# Substitutions in a minibinder against TsaE

## The starting design

The starting design is an 83-residue minibinder that lays two helices against the tRNA threonylcarbamoyladenosine biosynthesis protein TsaE from Bacteroidota. All structures and binding outcomes here come from computer prediction, and none has been measured experimentally.

Target sequence: MKIEIPDISALPRAAEEFVGAMGQRCVFAFYGKMGAGKTTLIKAICAALHIEDTVNSPTFSIVNEYCRADNGEAVFHFDFYRIKTLKEVYDMGIEEYFYSGSICLIEWPELIEPLLPDDAVRVSIVENADGSRTVEL

Starting binder sequence: DLEYLLHAIARHESARREFPAAEREYLRHGGELSEKGPYRRSGSRAARYYRRRYFRVRRRLLATQRAIPHVGKRVEREARANQ

The two are predicted to dock like this:
């Protein structure tokens, strides 16, 4: 599936398409170069999931936990950019999130590939030559 | 993956021991077993605390229960590939 994002005004529609495509899948690993728009897309997805909190990439905690206002369910947002070892990740109890059945939105999954569930959805974000983005999942 | 599996098992055992008390306190403070998430805007401070504790322990218990067989299969595949 491909979602085209011509410019920033298309983000809310793109996020709604993403959410509509999730189905029963819970763990979403976002691949893309720094500056490709991963965090921006994740913020839009969180808005489409009715998260009312301010969404920012985790800095020191590795994970932020948010609440969907419409149903009370948790959504987890990860940023593994700063990790040094896989031990840090399993010591934090990452299986409690990845196998929780709650939506997990993961930045920098490359750094923790061995710990991803087998059914994790690989989401790619590519910046095109004209400045638009293509999201593929 | 063996270290990951062993950590998951330890967390499962810890959650299994904690869960009866967490569930009891949740129910005592107005919780219902049909509820699906840790967050509610209303309720006393104590009720919100025990609700969050219950769902945290429940999540750990259920997530590790699901994780252990999946990670275990990966450990087994790795052992076979290295032989």
């Amino acid at each position: 599936m491909k979602i085209e994002i011509p410019d920033i005004s298309a983000l809310p529609r793109a996020a709604e398409e993403f959410v509509g495509a999730m189905g029963q899948r819970c763990v979403f690993a976002f691949y893309g170069k720094m500056g490709a728009g991963k965090t921006t897309l994740i913020k839009a997805i969180c808005a489409a999931l009715h998260i009312e909190d301010t969404v920012n990439s985790p800095t020191f905690s590795i994970v932020n936990e948010y609440c969907r206002a419409d149903n009370g369910e948790a959504v987890f947002h990860f940023d593994f950019y700063r990790i040094k070892t896989l031990k840090e990740v399993y010591d934090m109890g990452i299986e409690e999130y990845f196998y929780s059945g709650s939506i997990c939105l993961i930045e920098w999954p490359e750094l923790i590939e061995p710990l991803l569930p087998d059914d994790a959805v690989r989401v790619s974000i590519v910046e095109n030559a004209d400045g638009s983005r293509t999201v593929e999942l | 993956d063996l270290e990951y599996l062993l950590h998951a098992i330890a967390r499962h055992e810890s959650a299994r021991r904690e869960f009866p008390a967490a569930e009891r306190e949740y129910l005592r403070h107005g919780g219902e077993l049909s509820e699906k998430g840790p967050y509610r805007r209303s309720g006393s401070r104590a009720a919100r605390y025990y609700r969050r504790r219950y769902f945290r322990v429940r999540r750990r218990l259920l997530a590790t229960q699901r994780a252990i067989p999946h990670v275990g299969k990966r450990v087994e595949r790795e052992a076979r590939a290295n032989q």

On the binder's first helix, E3, Y4 and H7 gather around target Y90, with Y4 also reaching I94, E95 and L115. Binder A8 lies against target E95, and R11 forms salt bridges with E95 and E96.

Along the second helix, binder R59 meets target F76 and S100, and R60 pairs with E96. Binder A63, T64, R66, A67 and H70 cover the surface formed by target E95, E96, Y99 and S100, while R74 and R77 reach the target segment from P114 to D118. In the binder's connecting loop, Y39 contacts target E65 and C67, and R41 pairs with target E52.

## A63L

Binder A63, on the second helix, rests against target E96 and Y99. With leucine in its place, the mutant scores far below the starting design. The model can no longer place the binder with confidence, which suggests that a space suited to a methyl group cannot take leucine.

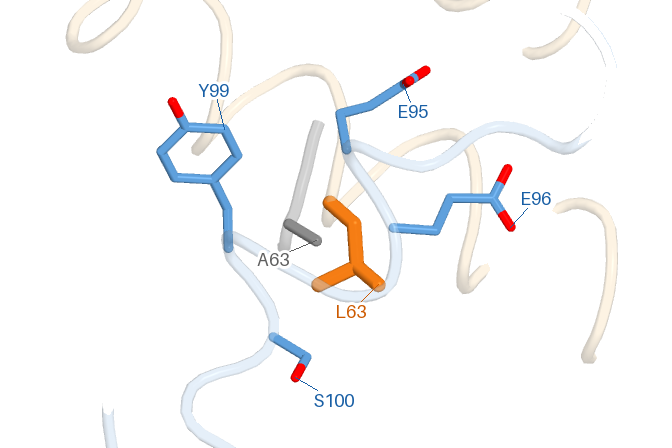
A63L is shown with the old side chain in gray, the new one in orange, and target E95, E96, Y99 and S100 in blue. In every panel, a dashed line is a polar contact in that particular model; some don't hold up in repeat predictions, and the text doesn't count them.

## G37S

Serine replaces binder G37, a loop residue that only grazes target G72. Predicted binding is about the same, and the starting design stays. The serine hydrogen bonds to the G72 backbone, but such a bond may do little more than replace one to water.

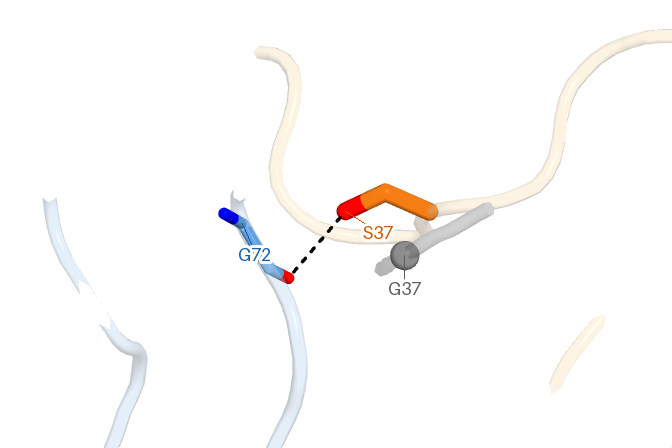
G37S is shown beside target G72.

## G37L

The same glycine, at the fringe of target G72, becomes leucine. This mutant scores level with the starting design and is not kept. Leucine lies against target G72 and E73, while binder E3 loses its contact with Y90. The changes may offset each other, or both may matter little.

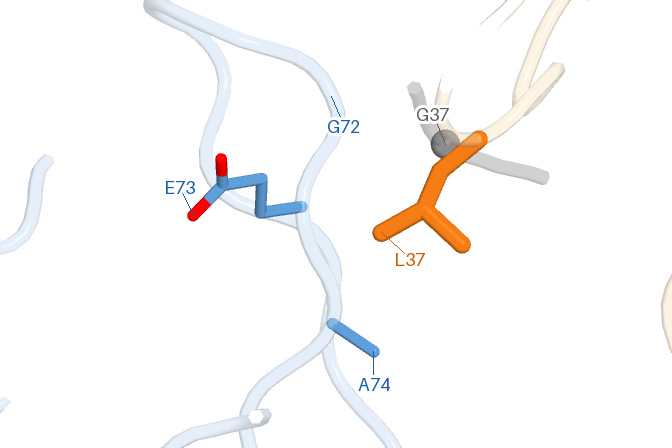
G37L is shown with target G72, E73 and A74.

## K36M

Binder K36, a loop residue in faint contact with target E73, becomes methionine. The model sees neither gain nor loss, so lysine stays. Methionine finds no lasting partner, consistent with a position that contributes little to the interface.

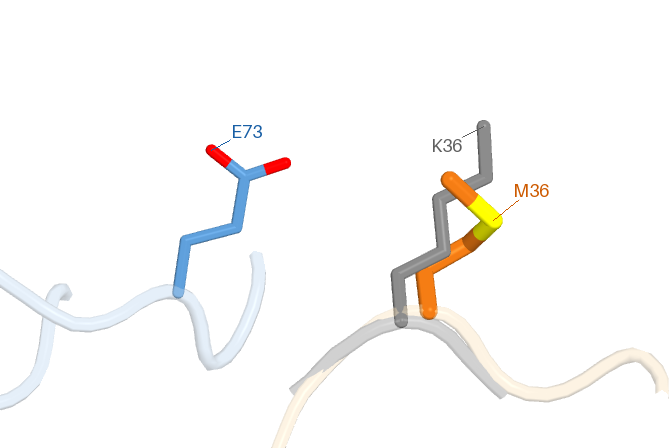
K36M is shown near target E73.

## R74K

On the second helix, binder R74 hydrogen bonds to the backbone of target P114 and L116. Substituting lysine is predicted to improve binding, and this mutant becomes the best design so far. K74 keeps the bond to L116 and forms a salt bridge with target D118. The shorter side chain may seat its positive charge more comfortably between the backbone and the carboxylate.

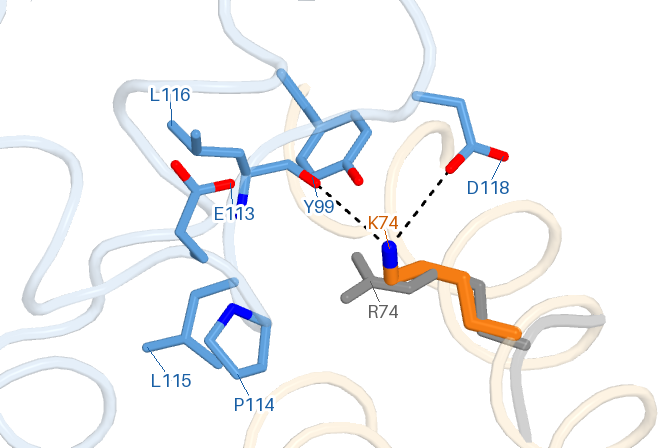
R74K is shown with target P114, L115, L116 and D118.

## G37R and R66M

This mutant puts arginine at binder G37, next to target G72, and methionine at binder R66, which in the best design so far lies against target Y99. Predicted binding is essentially unchanged, and neither substitution is kept. R37 contacts target N71 and G72, and M66 preserves the contact with Y99. Methionine can plausibly stand in for the nonpolar stem of arginine, although opposing effects of the two substitutions cannot be excluded.

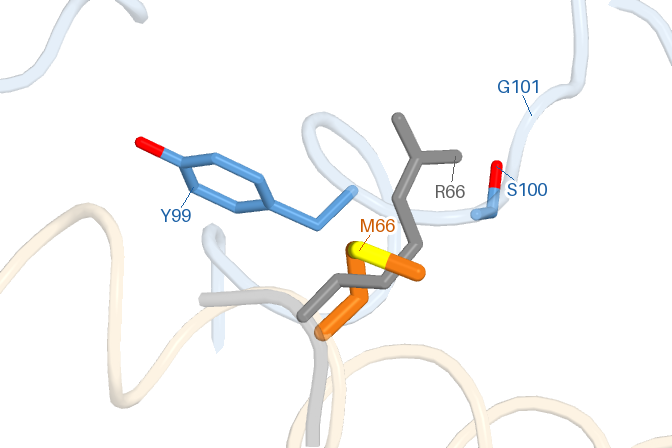
R66M is shown with target Y99, S100 and G101.

## E3D and Y39E

Binder E3, which touches and hydrogen bonds to target Y90, shortens to aspartate. Binder Y39, which hydrogen bonds to target E65 and touches C67, becomes glutamate. The pair scores about the same as the best design so far and is set aside. D3 still meets Y90 without the hydrogen bond, and E39 has no persistent contact, so the lost interactions appear dispensable.

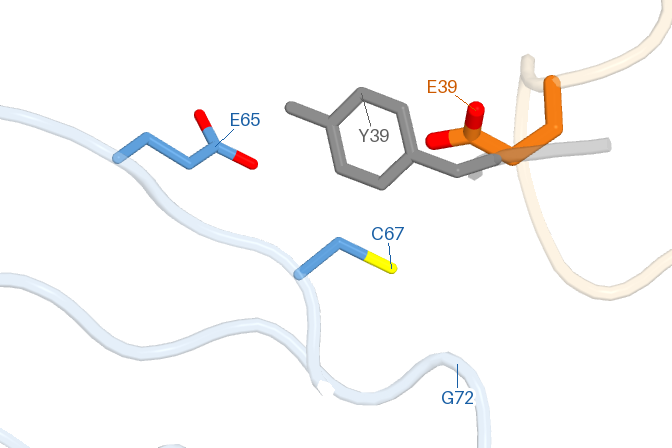
Y39E is shown with target E65, C67 and G72.

## Y39V

Here binder Y39, the loop's contact with target E65 and C67, changes alone to valine. By the model, the mutant is about as likely to bind as before, and tyrosine is retained. Valine does not engage the target consistently, which supports the inference that this loop position adds little.

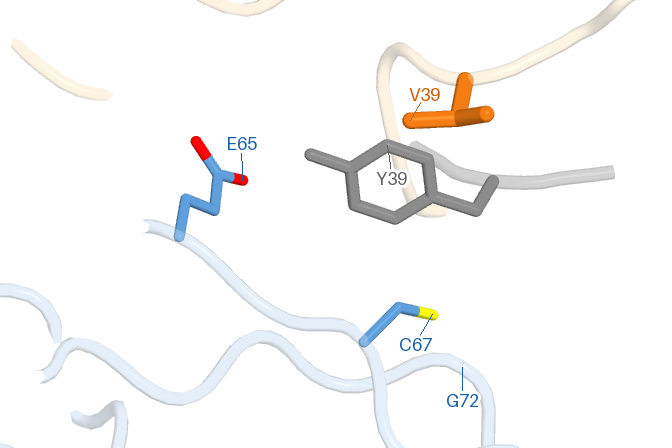
Y39V is shown near target E65, C67 and G72.

## A8G

Binder A8 sits on the first helix against target E95. Replacing it with glycine brings a predicted loss, so alanine stays. Glycine hardly reaches E95. Removing the methyl group probably costs some close packing, and the more flexible backbone may also destabilize the helix.

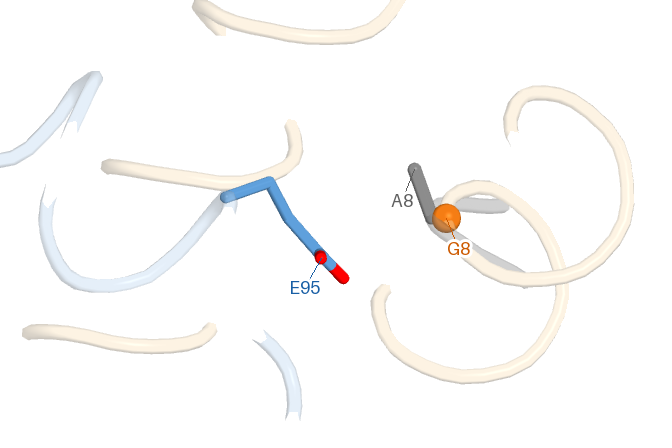
A8G is shown beside target E95.

## Y39N and K74Y

Asparagine replaces binder Y39, beside target E65 and C67, and tyrosine replaces binder K74, the partner of target D118 and the L116 backbone. The mutant is predicted to bind more weakly and is dropped.

N39 touches only C67, while Y74 trades the lysine's polar interactions for contact with target P114 and L115. On the first helix, binder E3 gains a salt bridge with target K87, but Y4 loses I94 and E95, and A8 loses E95. Removal of the lysine's charge is a plausible cause, given the earlier tolerance at position 39, but neither substitution is tested alone.

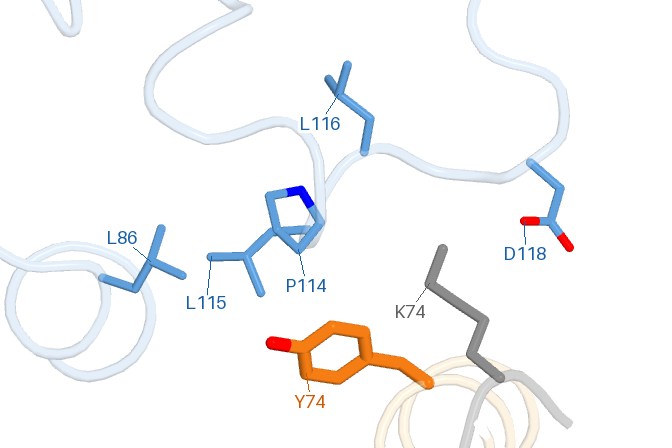
K74Y is shown with target L86, P114, L115, L116 and D118.

## H70E and V71I

Binder H70 rests on target Y99, which its neighbor V71 only brushes. Changing them to glutamate and isoleucine gives a predicted gain, and both join K74 in the best design so far. E70 keeps the contact with Y99 but lies near the like-charged target D118, and I71 makes only glancing contact with E95 and Y99. These contacts do not explain the gain, and it cannot be assigned to either substitution.

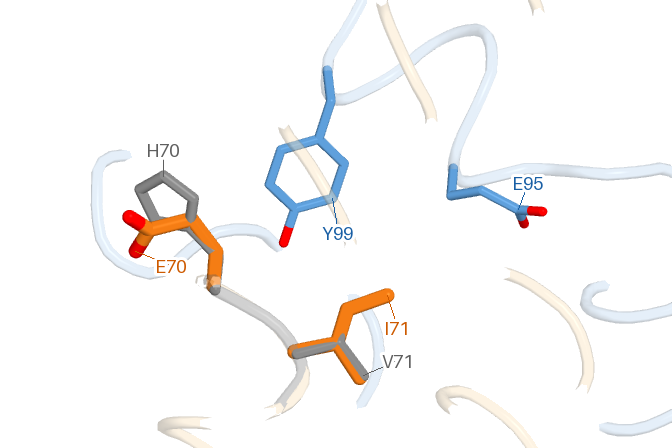
H70E and V71I are shown with target E95 and Y99.

## Y4E

Binder Y4, nestled among target Y90, I94, E95 and L115, becomes glutamate. By the model, this mutant is far less likely to bind, and it is discarded. No reliable bound arrangement emerges. The likely reason is that a largely hydrophobic patch loses its aromatic partner and receives a negative charge next to E95.

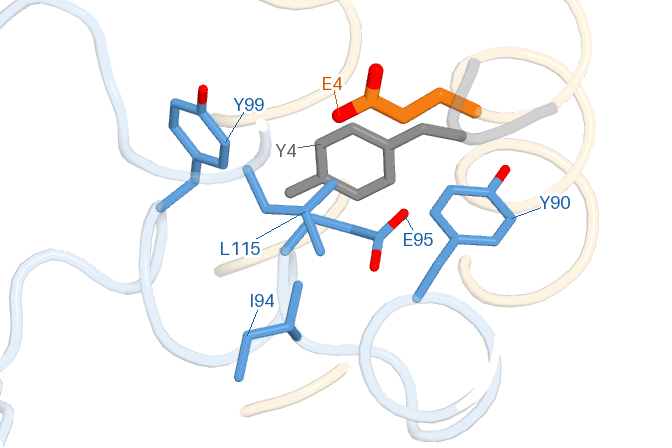
Y4E is shown with target Y90, I94, E95, Y99 and L115.

## K74R

Binder K74, which links the target L116 backbone and D118, reverts to arginine, now alongside E70 and I71. The mutant scores below the best design so far, so lysine remains. R74 hydrogen bonds to the backbone of P114 and L116 and pairs with D118, while binder E70 gains hydrogen bonds to target Y99 and the D118 backbone. The added contacts do not account for the loss, but the model prefers lysine in both backgrounds.

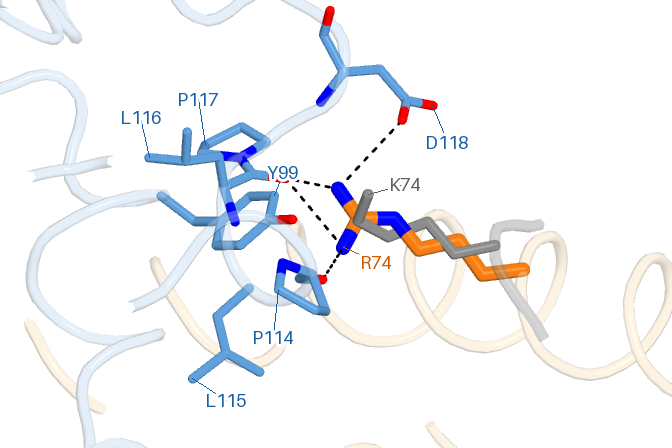
K74R is shown with target Y99, P114, L116 and D118.

## R59Q and A63Y

Binder R59, which now pairs with target E65 and lies against F76 and S100, becomes glutamine. Binder A63, against target E96 and Y99, becomes tyrosine. The predicted loss is large, and neither is carried forward. The binder shifts on the target, with Q59 disengaged, Y63 touching E96 and S100, and E70 no longer near D118. Crowding by the tyrosine and loss of the salt bridge could both contribute.

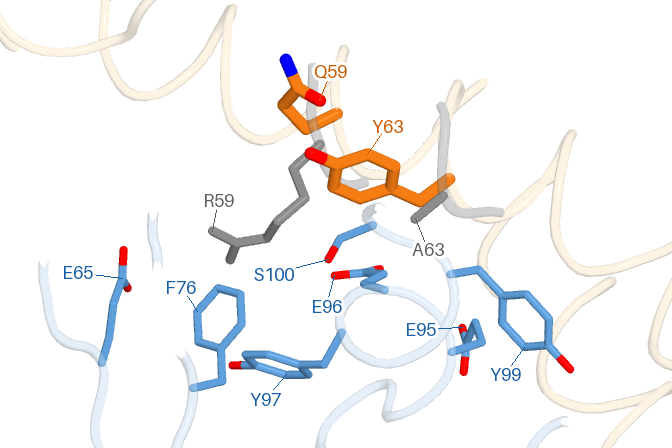
R59Q and A63Y are shown with target E65, F76, E96, Y99 and S100.

## R59I

Isoleucine alone replaces binder R59, the contact for target E65, F76 and S100. The substitution is predicted to impair binding and is not kept. I59 only skims target E96 and S100, and binder R66 loses its hydrogen bond to the S100 backbone. The position seems to need arginine's reach and charge, which both isoleucine and glutamine lack.

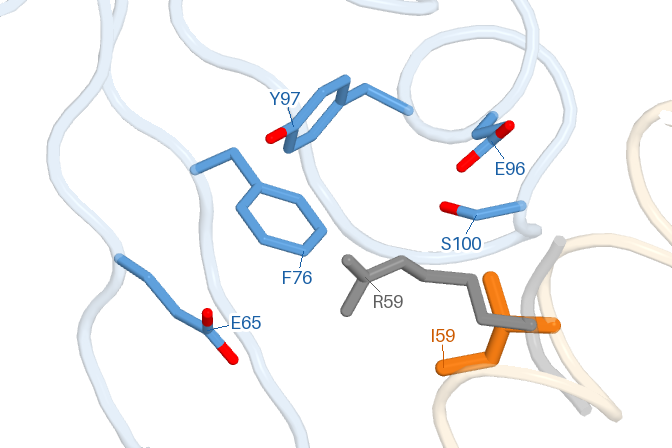
R59I is shown with target E65, F76, E96 and S100.

## R11K

On the first helix, binder R11 lies over target G93 and forms a salt bridge with E96. With lysine there, the mutant is predicted to bind more weakly, so arginine stays. K11 touches and pairs with E96 but no longer meets G93. Charge alone appears insufficient, perhaps because arginine's longer side chain and flat guanidinium group cover more of this surface.

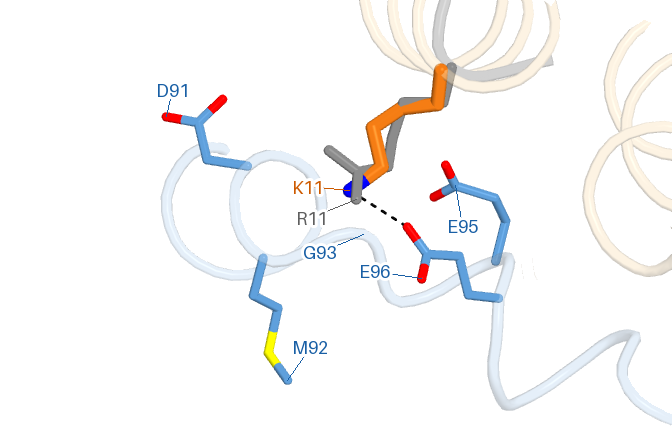
R11K is shown with target D91, G93, E95 and E96.

## A63V

Binder A63, close against target E96 and Y99, becomes valine. The mutant scores below the best design so far and is set aside. V63 keeps these contacts and adds target S100, but binder R59 loses its hold on E65, F76 and S100. Even modest added bulk appears to displace the arginine one helical turn away, in keeping with the larger predicted losses for the mutants carrying leucine or tyrosine here.

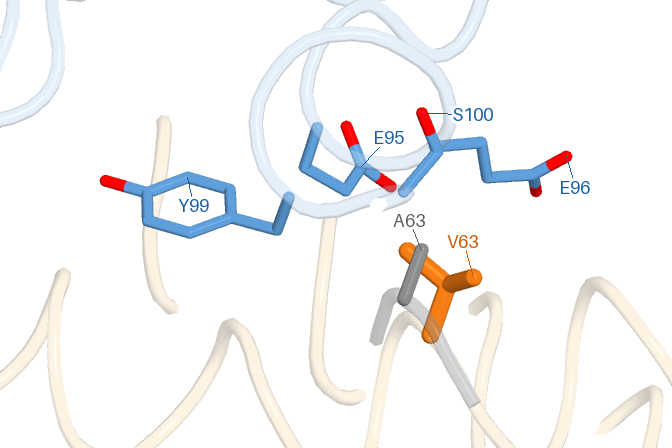
A63V is shown with target E95, E96, Y99 and S100.

## P38H and A63V

Histidine replaces binder P38, a loop residue with no regular target partner, while valine again replaces A63 beside target E96 and Y99. The result is a predicted loss, and neither is kept. H38 makes no stable contact, V63 adds S100, and binder R59 loses the same interactions as before. Since A63V alone produces this pattern, it is probably responsible.

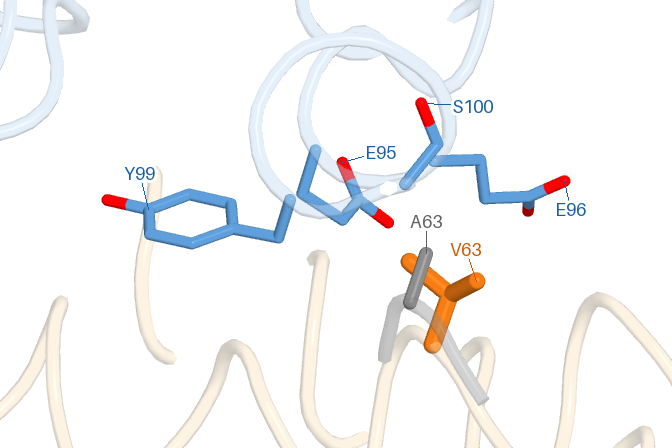
A63V in the double mutant is shown with target E95, E96, Y99 and S100.

## D1M

The binder's N-terminal D1, which hydrogen bonds to target Y90 in the best design so far, becomes methionine. This mutant is predicted to bind more tightly and is carried forward. M1 lies against target P114 and L115, where its flexible nonpolar side chain probably extends the hydrophobic contact made by binder Y4.

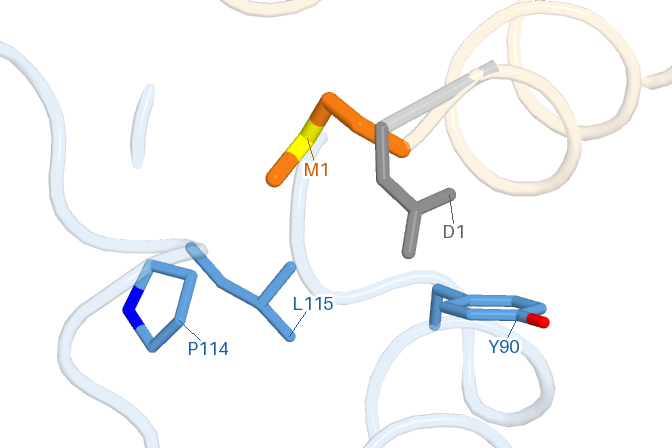
D1M is shown with target Y90, P114 and L115.

## The design with D1M, H70E, V71I and R74K

The best design overall carries D1M, H70E, V71I and R74K. It scores far above the starting design, and its interface is predicted with confidence.

Final binder sequence: MLEYLLHAIARHESARREFPAAEREYLRHGGELSEKGPYRRSGSRAARYYRRRYFRVRRRLLATQRAIPEIGKKVEREARANQ

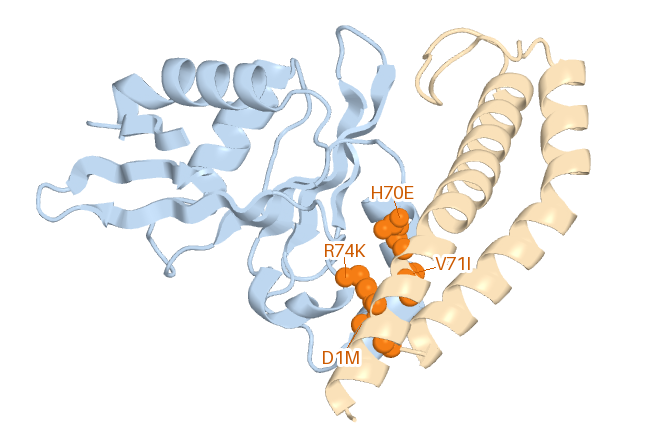
The whole final complex is shown with the target in pale blue, the binder in pale orange, and the side chains that differ from the start as orange spheres.

## What the predictions favor against TsaE

The predictions favor an interface carried by the two helices. The target's hydrophobic patch of Y90, I94, P114 and L115 suits an aromatic residue at binder position 4 and methionine at position 1. The acidic residues nearby suit particular basic side chains: arginine at binder position 11 for target E95 and E96, arginine at 59 for E65, and lysine at 74 for D118 and the neighboring backbone. Arginine and lysine are not interchangeable at 11 or 74.

Where the helices approach the target closely, at binder positions 8 and 63, alanine is preferred to every alternative tried. Binder E70 and I71 are favored as a pair, for reasons the contacts leave unclear. Loop positions 36, 37 and 39 tolerate several substitutions without a predicted gain.

The changes to avoid, by the model, are added bulk at binder position 63, a negative charge in place of Y4, glycine at 8, and a shorter, uncharged side chain at 59.